# A nanobody against Ribonuclease H

The target is Ribonuclease H from Anaerobutyricum.

Target sequence: MEVHIYIGTDSKAPRVQPRKYGYVLACTLKGKLATKQGFKETTGTYNRATLEAITEAVARVVKPSEIHIHTENVLILTMLEENLDRWEQNGYVTTKGEPVANGDLWKQLKEKAGENLLLSEPGKHEYSMWIQEQLKRVTTNC

Starting nanobody sequence: DVQLQASGGGSVQAGGSLRLSCVASQNDIRFQAMGWYRQVPGSQRERVALILNKNIEYAGSVEGRFTISRDNAKNSIYLQMNNLKPEDSAVYYCRAAKSREYWGQGTQVTVSS

In silico complex, binder last:
């Protein structure tokens, strides 16, 4: 099954701060588009919030699937492509033996991914603006 | 970087058989997904056969006629196509993926009635 996950955050600032994120999880079932969504507040860096959103969305995929992860956060996608398998094998440590930044969430992501294939889709996506508008409304309606 | 080279296409009569091959340039990558896709000009590329981990899936239109396989020692994947029909005519692309996906250049299959 082919699944698309679209990620958005209210800020790309790198510092630890309160943030909002959202995701859309989409697939085609019997020729019809089916979607799910989630919006949450968290405290952390841009990278941590991105990774939280990805991990939460991946956990909602119930069948082994090919999962396309759409985000503007190129650094997270690069780590997914180039580092995650090595980190799983070495216990989530850097080459200096120190804990990987956000290693707890990377471990969760790998565990929740299970038999799913995770594929990177960098850049703005078709839900970018919609998620931004939803994040503003969540703030207004809290 | 990984290069995929597809071969084995050609022209056959309806009811005939072809075997497509795809060779990866590196054998030190254990791909999680390997598959065959096809495309007719003006249409979207469609999945024909997929190996995802240990699971194999086929498009309904080819099930029972096509068989996907892999040979890790030869760094190759195959598509055995039996009982070919004119609607199977397309460019066939192999694909392999582990965190990135790689595509072959395609091989033309033409089935005449």
């Amino acid at each position: 099954m082919e699944v698309h996950i679209y990620i958005g955050t209210d800020s790309k600032a790198p510092r630890v701060q309160p943030r909002k994120y959202g995701y859309v999880l989409a697939c085609t079932l019997k020729g019809k588009l089916a979607t799910k969504q989630g919006f949450k507040e968290t405290t952390g860096t841009y990278n941590r919030a991105t990774l939280e959103a990805i991990t939460e969305a991946v956990a909602r995929v119930v069948k082994p699937s090919e999962i396309h992860i759409h985000t503007e956060n190129v650094l997270i996608l690069t780590m997914l492509e180039e580092n995650l398998d090595r980190w799983e094998q070495n216990g989530y440590v850097t080459t200096k033996g120190e804990p990987v930044a956000n290693g707890d969430l990377w471990k969760q992501l790998k565990e929740k991914a299970g038999e799913n294939l995770l594929l990177s889709e960098p850049g703005k996506h078709e839900y970018s603006m919609w998620i931004q508008e939803q994040l503003k409304r969540v703030t207004t309606n809290c | 970087d990984v290069q995929l080279q597809a071969s084995g296409g050609g022209s056959v009569q309806a009811g005939g058989s072809l075997r497509l091959s795809c060779v990866a340039s590196q054998n030190d990558i254990r791909f999680q997904a390997m598959g065959w896709y096809r495309q007719v000009p003006g249409s979207q590329r469609e999945r024909v056969a997929l190996i995802l981990n240990k699971n194999i899936e086929y498009a309904g239109s080819v099930e029972g006629r096509f068989t996907i396989s892999r040979d890790n020692a030869k760094n190759s994947i195959y598509l055995q196509m039996n009982n070919l029909k004119p609607e199977d005519s397309a460019v066939y692309y192999c694909r392999a993926a582990k965190s990135r996906e790689y595509w072959g250049q395609g091989t033309q299959v033409t089935v005449s009635s």

All structures and binding outcomes here are computed predictions, not measurements.

## The binder's three CDR loops

Round 1. If you try Q32N in the binder's CDR1, what outcome for binding do you anticipate?

Prediction: A decline. Binder Q32 hydrogen-bonds to the backbone of target N116 and rests against target L117. Asparagine keeps the amide but is one carbon shorter, so it may fall short of them. The variant cannot be placed reliably on the target, which leaves that explanation tentative. The starting design remains the parent sequence, on which each new swap is made.

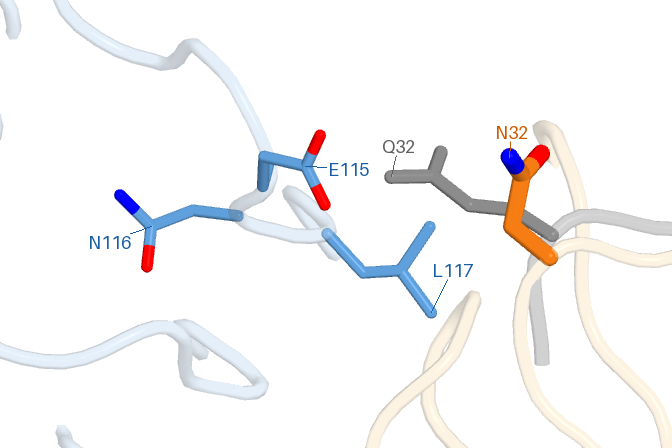
Q32N near target E115, N116 and L117, with the old side chain gray, the new one orange and target residues blue. These views use one predicted model apiece and draw its polar contacts as dashes; a bond that most other predictions lack is treated as absent in the text.

Round 2. Would S99R, in CDR3, tighten or loosen the modelled grip on the target?

Prediction: Neither, likely. Binder S99 touches target E81, in a helix, and hydrogen-bonds to its backbone. Arginine gives up that bond, forms a salt bridge with target D85 and sits near the like charge of target K110. Binder K98 loses its own bridge to D85, while binder R100 gains one to target E82. Gains and losses may cancel, and S99 stays.

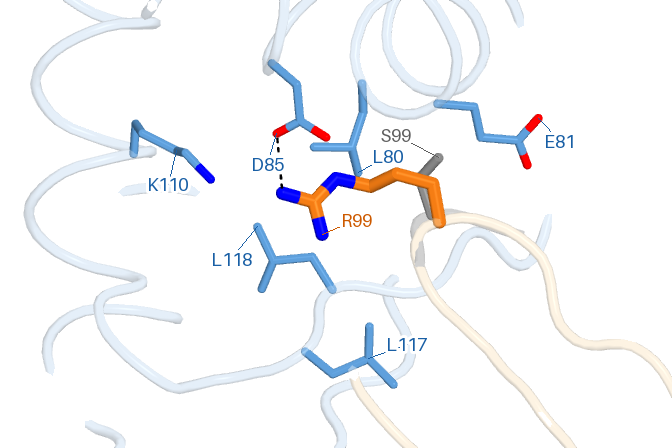
S99R with target E81, D85 and K110.

Round 3. Is the binder expected to bind better with N53S, in CDR2?

Prediction: No, about the same. Binder N53 hydrogen-bonds to both the backbone and the side chain of target E115. Serine keeps the backbone bond, and binder Q32 gains one to the same residue, so the side-chain bond appears replaceable. The parent sequence keeps N53.

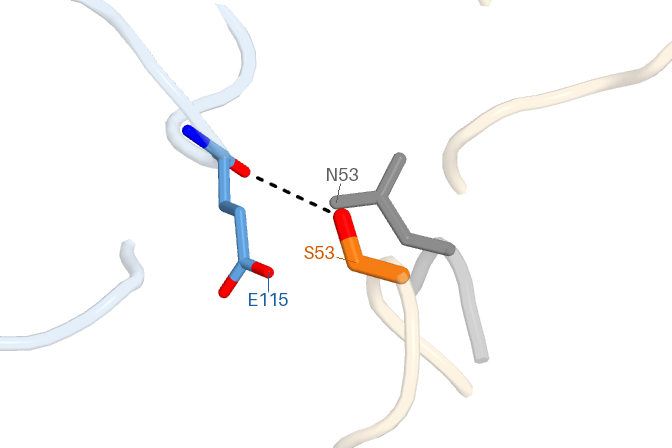
N53S beside target E115.

## Side chains of CDR1 and CDR3

Round 4. What do you anticipate for binding if CDR3 carries R95I?

Prediction: Essentially no change. The salt bridge from binder R95 to E66, on a target strand, disappears, and isoleucine makes no lasting contact. New contacts elsewhere may compensate, including binder L50 against E66 and binder E101 against target L119. The swap is not kept.

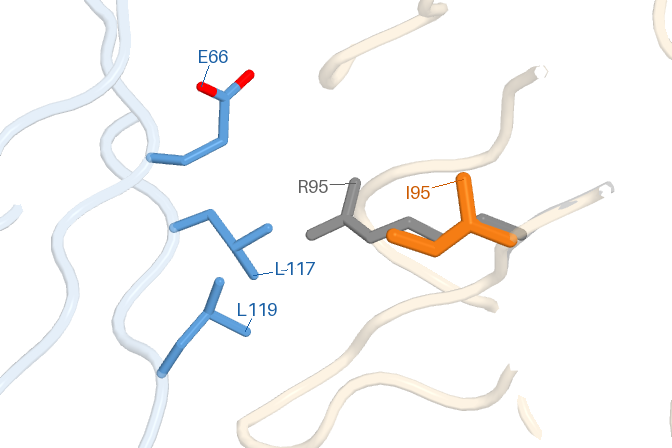
R95I with target E66, L117 and L119.

Round 5. Would R30K, in CDR1, strengthen or weaken the predicted hold?

Prediction: Probably neither. Arginine and lysine are both positive, and neither engages the target steadily from this position, so the interface seems to have little to gain or lose. Binder R30 stays.

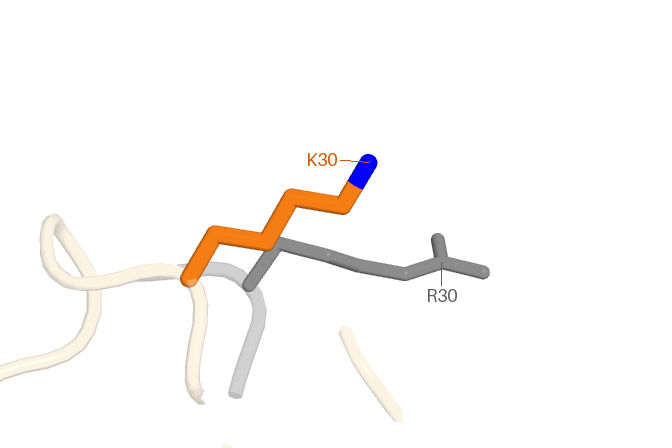
R30K, with no target residue close enough to be drawn.

Round 6. Does predicted binding improve with S99K, in CDR3?

Prediction: No, it is about the same. Lysine trades serine's contacts with target E81 for a salt bridge to target D85. As with arginine, binder K98 loses its bridge to D85, which suggests that a positive charge here merely takes over a neighbor's partner. Binder R100 also loses touch with E81. The parent sequence is unchanged.

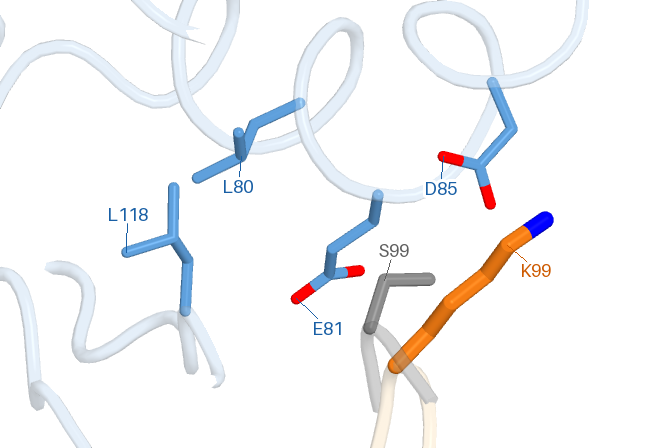
S99K with target L80, E81, D85 and L118.

Round 7. If you try A33G in CDR1, what should happen to binding?

Prediction: Essentially nothing. Binder A33 only grazes target E66 and L117, and glycine still brushes L117. The methyl group apparently contributes little, and the swap is set aside.

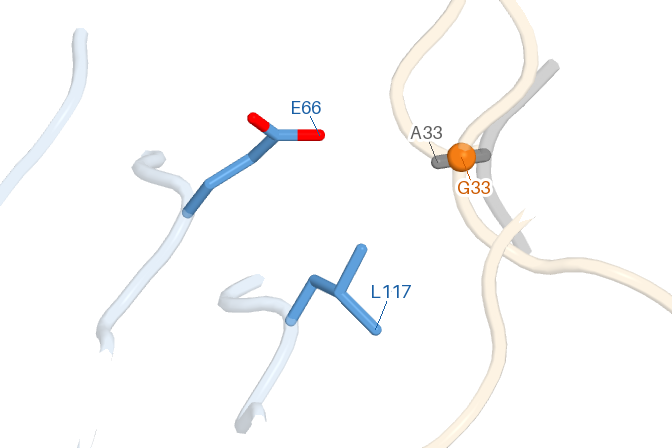
A33G near target E66 and L117.

Round 8. Would Q32L, in CDR1, tighten or loosen the computed grip?

Prediction: Loosen it greatly. Leucine is hydrophobic, like target L117, but its side chain cannot make glutamine's hydrogen bond to the backbone of target N116. No dependable bound arrangement emerges, so the new contacts are unknown. Together with Q32N, this suggests that the position needs both reach and a polar tip. Binder Q32 stays.

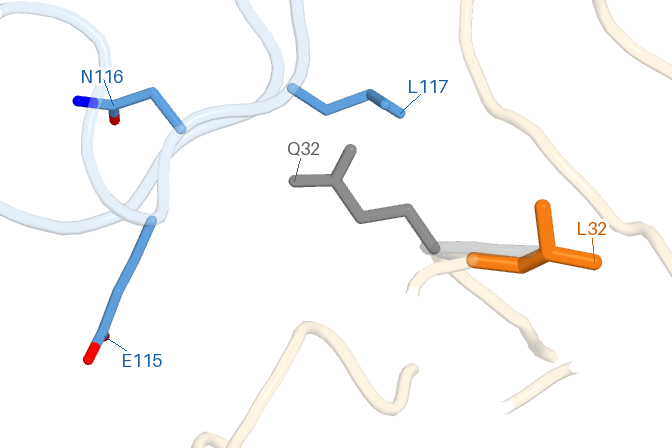
Q32L with target E115, N116 and L117.

## Around target E66

Round 9. Is the binder expected to bind better with L50K, in CDR2?

Prediction: Yes, better. Binder L50 makes only glancing contact with target E66, whereas lysine forms a salt bridge with it. A flexible side chain ending in a positive charge probably suits this carboxylate better than a hydrocarbon does. L50K joins the parent sequence.

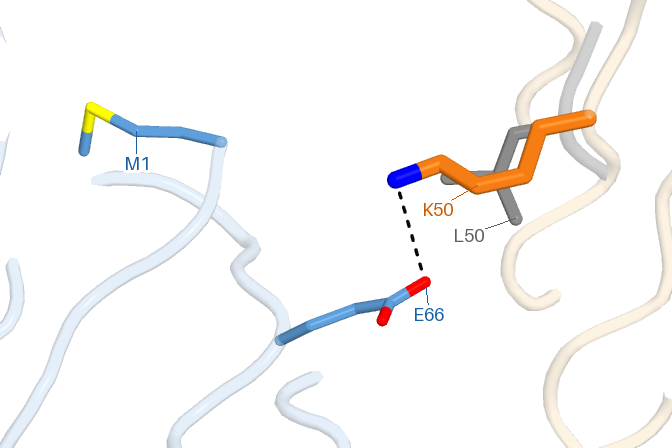
L50K with target M1 and E66.

Round 10. With K50 in the binder, what outcome do you anticipate from R95V, in CDR3?

Prediction: A decline. Valine loses arginine's salt bridge to target E66 and finds no stable contact of its own. Binder R47, in the framework, picks up a bridge to E66, and binder E101 settles against target L119, but these apparently do not cover the loss. Binder R95 stays.

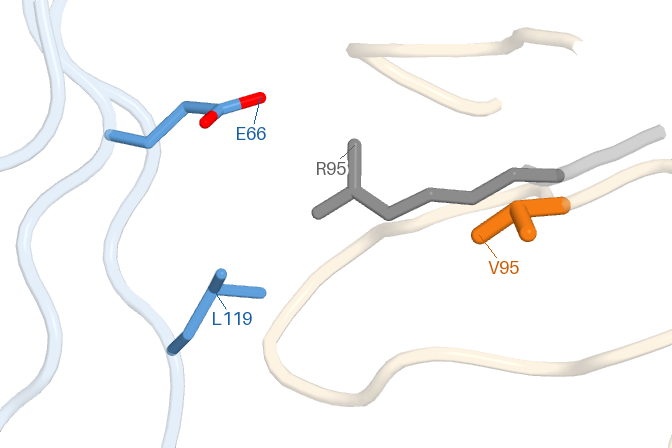
R95V with target E66 and L119.

Round 11. Would R95N at the same position tighten or loosen the modelled grip?

Prediction: Loosen it. Asparagine is polar but short and uncharged, and it too loses the bridge to target E66 while binder R47 steps in. Arginine's length and charge seem useful in this parent sequence, so it remains. The neutral R95I result comes from a binder with L50, so the cost may depend on the neighbors or on the replacement.

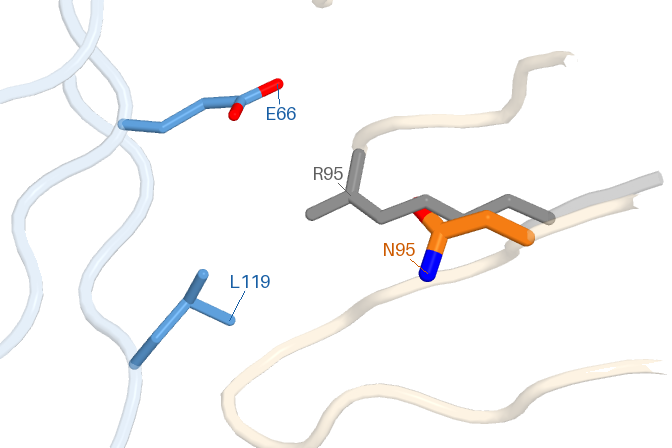
R95N with target E66 and L119.

## The target's helices and strands

Round 12. Does the binder show better predicted binding with S99Y, in CDR3?

Prediction: Yes, better. In the current parent sequence, S99 touches target E81 and shares a backbone-to-backbone hydrogen bond with target S120. Tyrosine keeps these and also lies against target L80, D85 and L118. It hydrogen-bonds to target D85 and K110, and its backbone pairs with that of L118.

The ring plausibly fills space between helix and strand, while the hydroxyl, able to donate and accept hydrogen bonds, suits the charged residues alongside. Serine, arginine and lysine lack that combination. S99Y is carried forward with L50K.

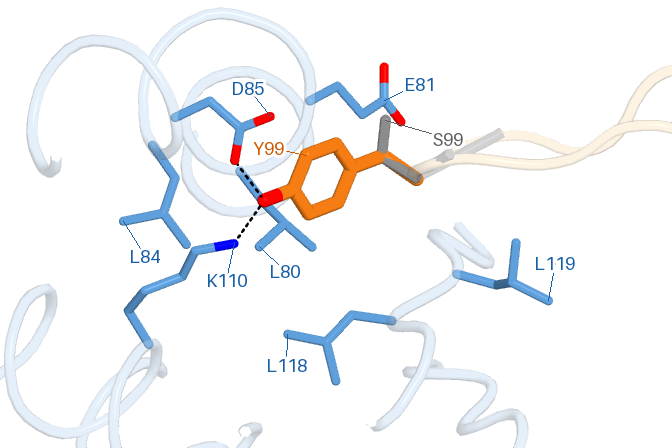
S99Y among target L80, E81, D85, K110 and L118.

Round 13. If you now try K50G in CDR2, what do you anticipate for binding?

Prediction: Essentially no change. Glycine removes the salt bridge to target E66 and puts no steady contact in its place. Given the earlier gain from lysine, the contacts do not explain this result, although the bridge may matter less once binder Y99 is present. The parent sequence retains K50.

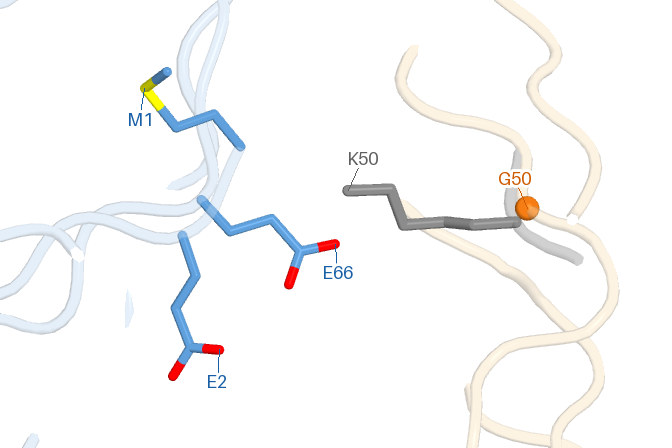
K50G with target M1, E2 and E66.

Round 14. Would A97E, in CDR3, strengthen or weaken the computed hold?

Prediction: Weaken it sharply. Binder A97 lightly touches target L117 and L119. Glutamate presses against both leucines but brings a negative charge close to target E66, and binder R95 loses its bridge there, although binder R47 gains one. Charge repulsion and a carboxylate in hydrophobic surroundings are likely causes. Binder A97 stays.

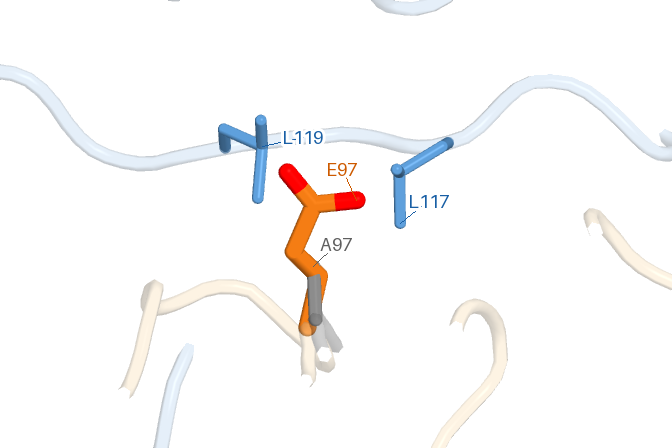
A97E beside target L117 and L119.

## Around target E115, L117 and E66

Round 15. Is binding expected to be better with N53R, in CDR2?

Prediction: No, worse. Arginine keeps asparagine's hydrogen bond to the backbone of target E115 and adds close packing and a salt bridge with that residue. However, binder Q32 loses its hydrogen bonds to the backbone of target E115 and N116. The larger side chain may disturb Q32's fit on this loop, costing more than the bridge returns. Binder N53 stays.

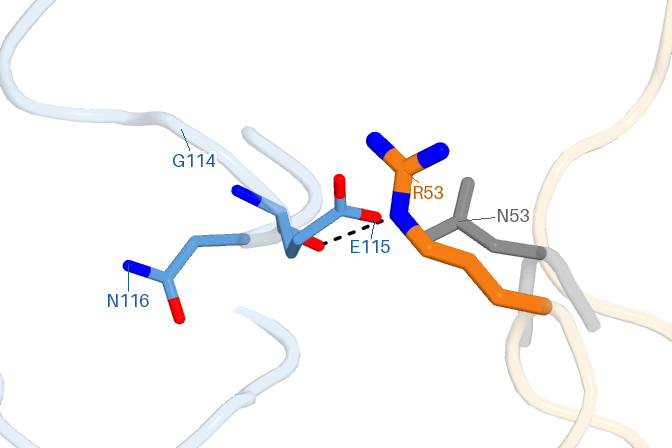
N53R with target G114, E115 and N116.

Round 16. What outcome for binding do you anticipate from A33S, in CDR1?

Prediction: Essentially no change. Serine, like alanine, only skims target E66 and L117, and its hydroxyl finds no bonding partner on the target. Binder A97 gains contact with L117, without evident benefit. The parent sequence keeps A33.

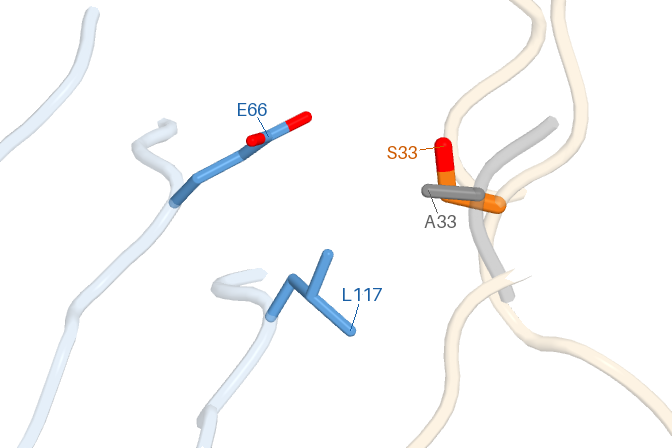
A33S near target E66 and L117.

Round 17. Would L52M, in CDR2, tighten or loosen the predicted grip?

Prediction: Tighten it. Binder L52 has only marginal contact with target S65, E115 and L117. Methionine nestles against L117, and binder A97 now does too. The longer, unbranched side chain probably reaches this hydrophobic surface more easily. L52M joins the parent sequence.

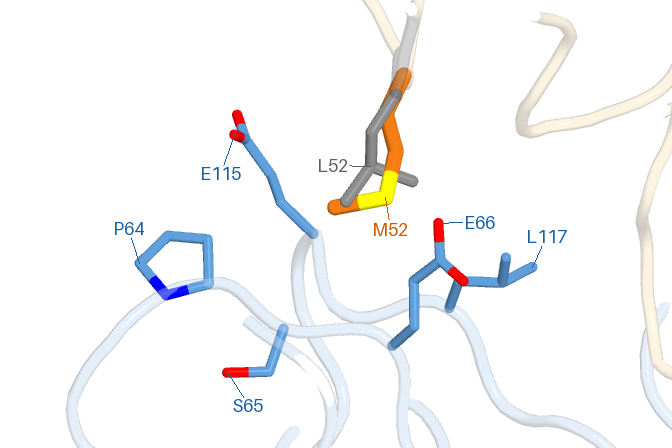
L52M with target S65, E66, E115 and L117.

Round 18. With Y99 and M52 in the binder, does R95N in CDR3 give better modelled binding?

Prediction: No, worse. Once more the salt bridge to target E66 is lost, asparagine makes no sustained contact, and binder R47 forms a bridge instead. The added packing elsewhere does not seem to make arginine dispensable, and R95 stays.

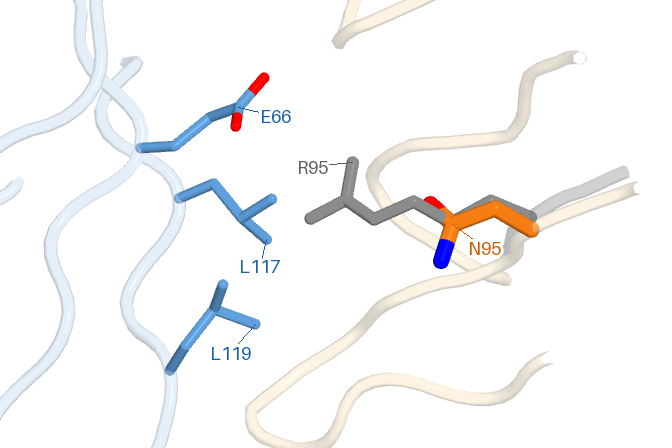
R95N with target E66, L117 and L119.

## The whole interface

The best design combines L50K+L52M+S99Y. It is predicted to bind far better than the starting nanobody, and its interface is modelled with confidence.

Final sequence: DVQLQASGGGSVQAGGSLRLSCVASQNDIRFQAMGWYRQVPGSQRERVAKIMNKNIEYAGSVEGRFTISRDNAKNSIYLQMNNLKPEDSAVYYCRAAKYREYWGQGTQVTVSS

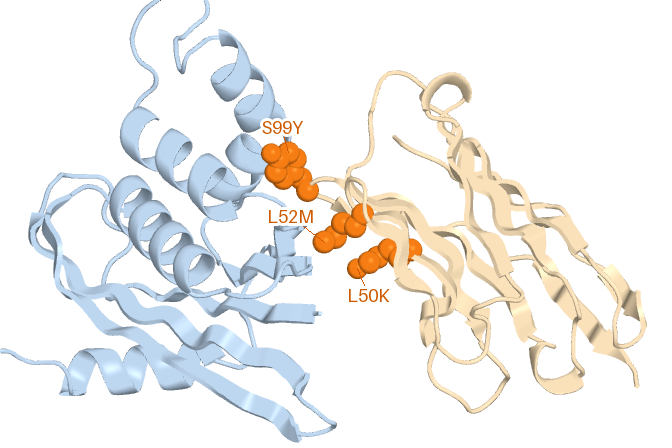
The final complex, with the target pale blue, the binder pale orange and the side chains of L50K+L52M+S99Y as orange spheres.

## What this target wants from a binder

The predictions favor tyrosine at binder position 99, where it lies against target L80, E81 and L118 and hydrogen-bonds to target D85 and K110. A positive charge there brings no net gain, perhaps because binder K98 already pairs with D85. Around target L117, they favor a flexible hydrophobic methionine at binder position 52, a small alanine at 97, and glutamine at 32, whose amide reaches the backbone of target E115 and N116.

Target E66 is best matched in the models by positive side chains at binder positions 50 and 95, with context mattering for both. Lysine at 50 helps when introduced, yet glycine does about as well later. Arginine at 95 can give way to isoleucine in the starting design, but valine and asparagine lower predicted binding in the later parent sequences. The modest swaps tried at binder positions 30 and 33 make little difference.

The predictions argue most strongly against leucine at binder position 32 and an acidic side chain at 97, near target E66. They also disfavor shortening binder Q32 or placing a bulky arginine at binder position 53, where a small polar asparagine or serine serves better.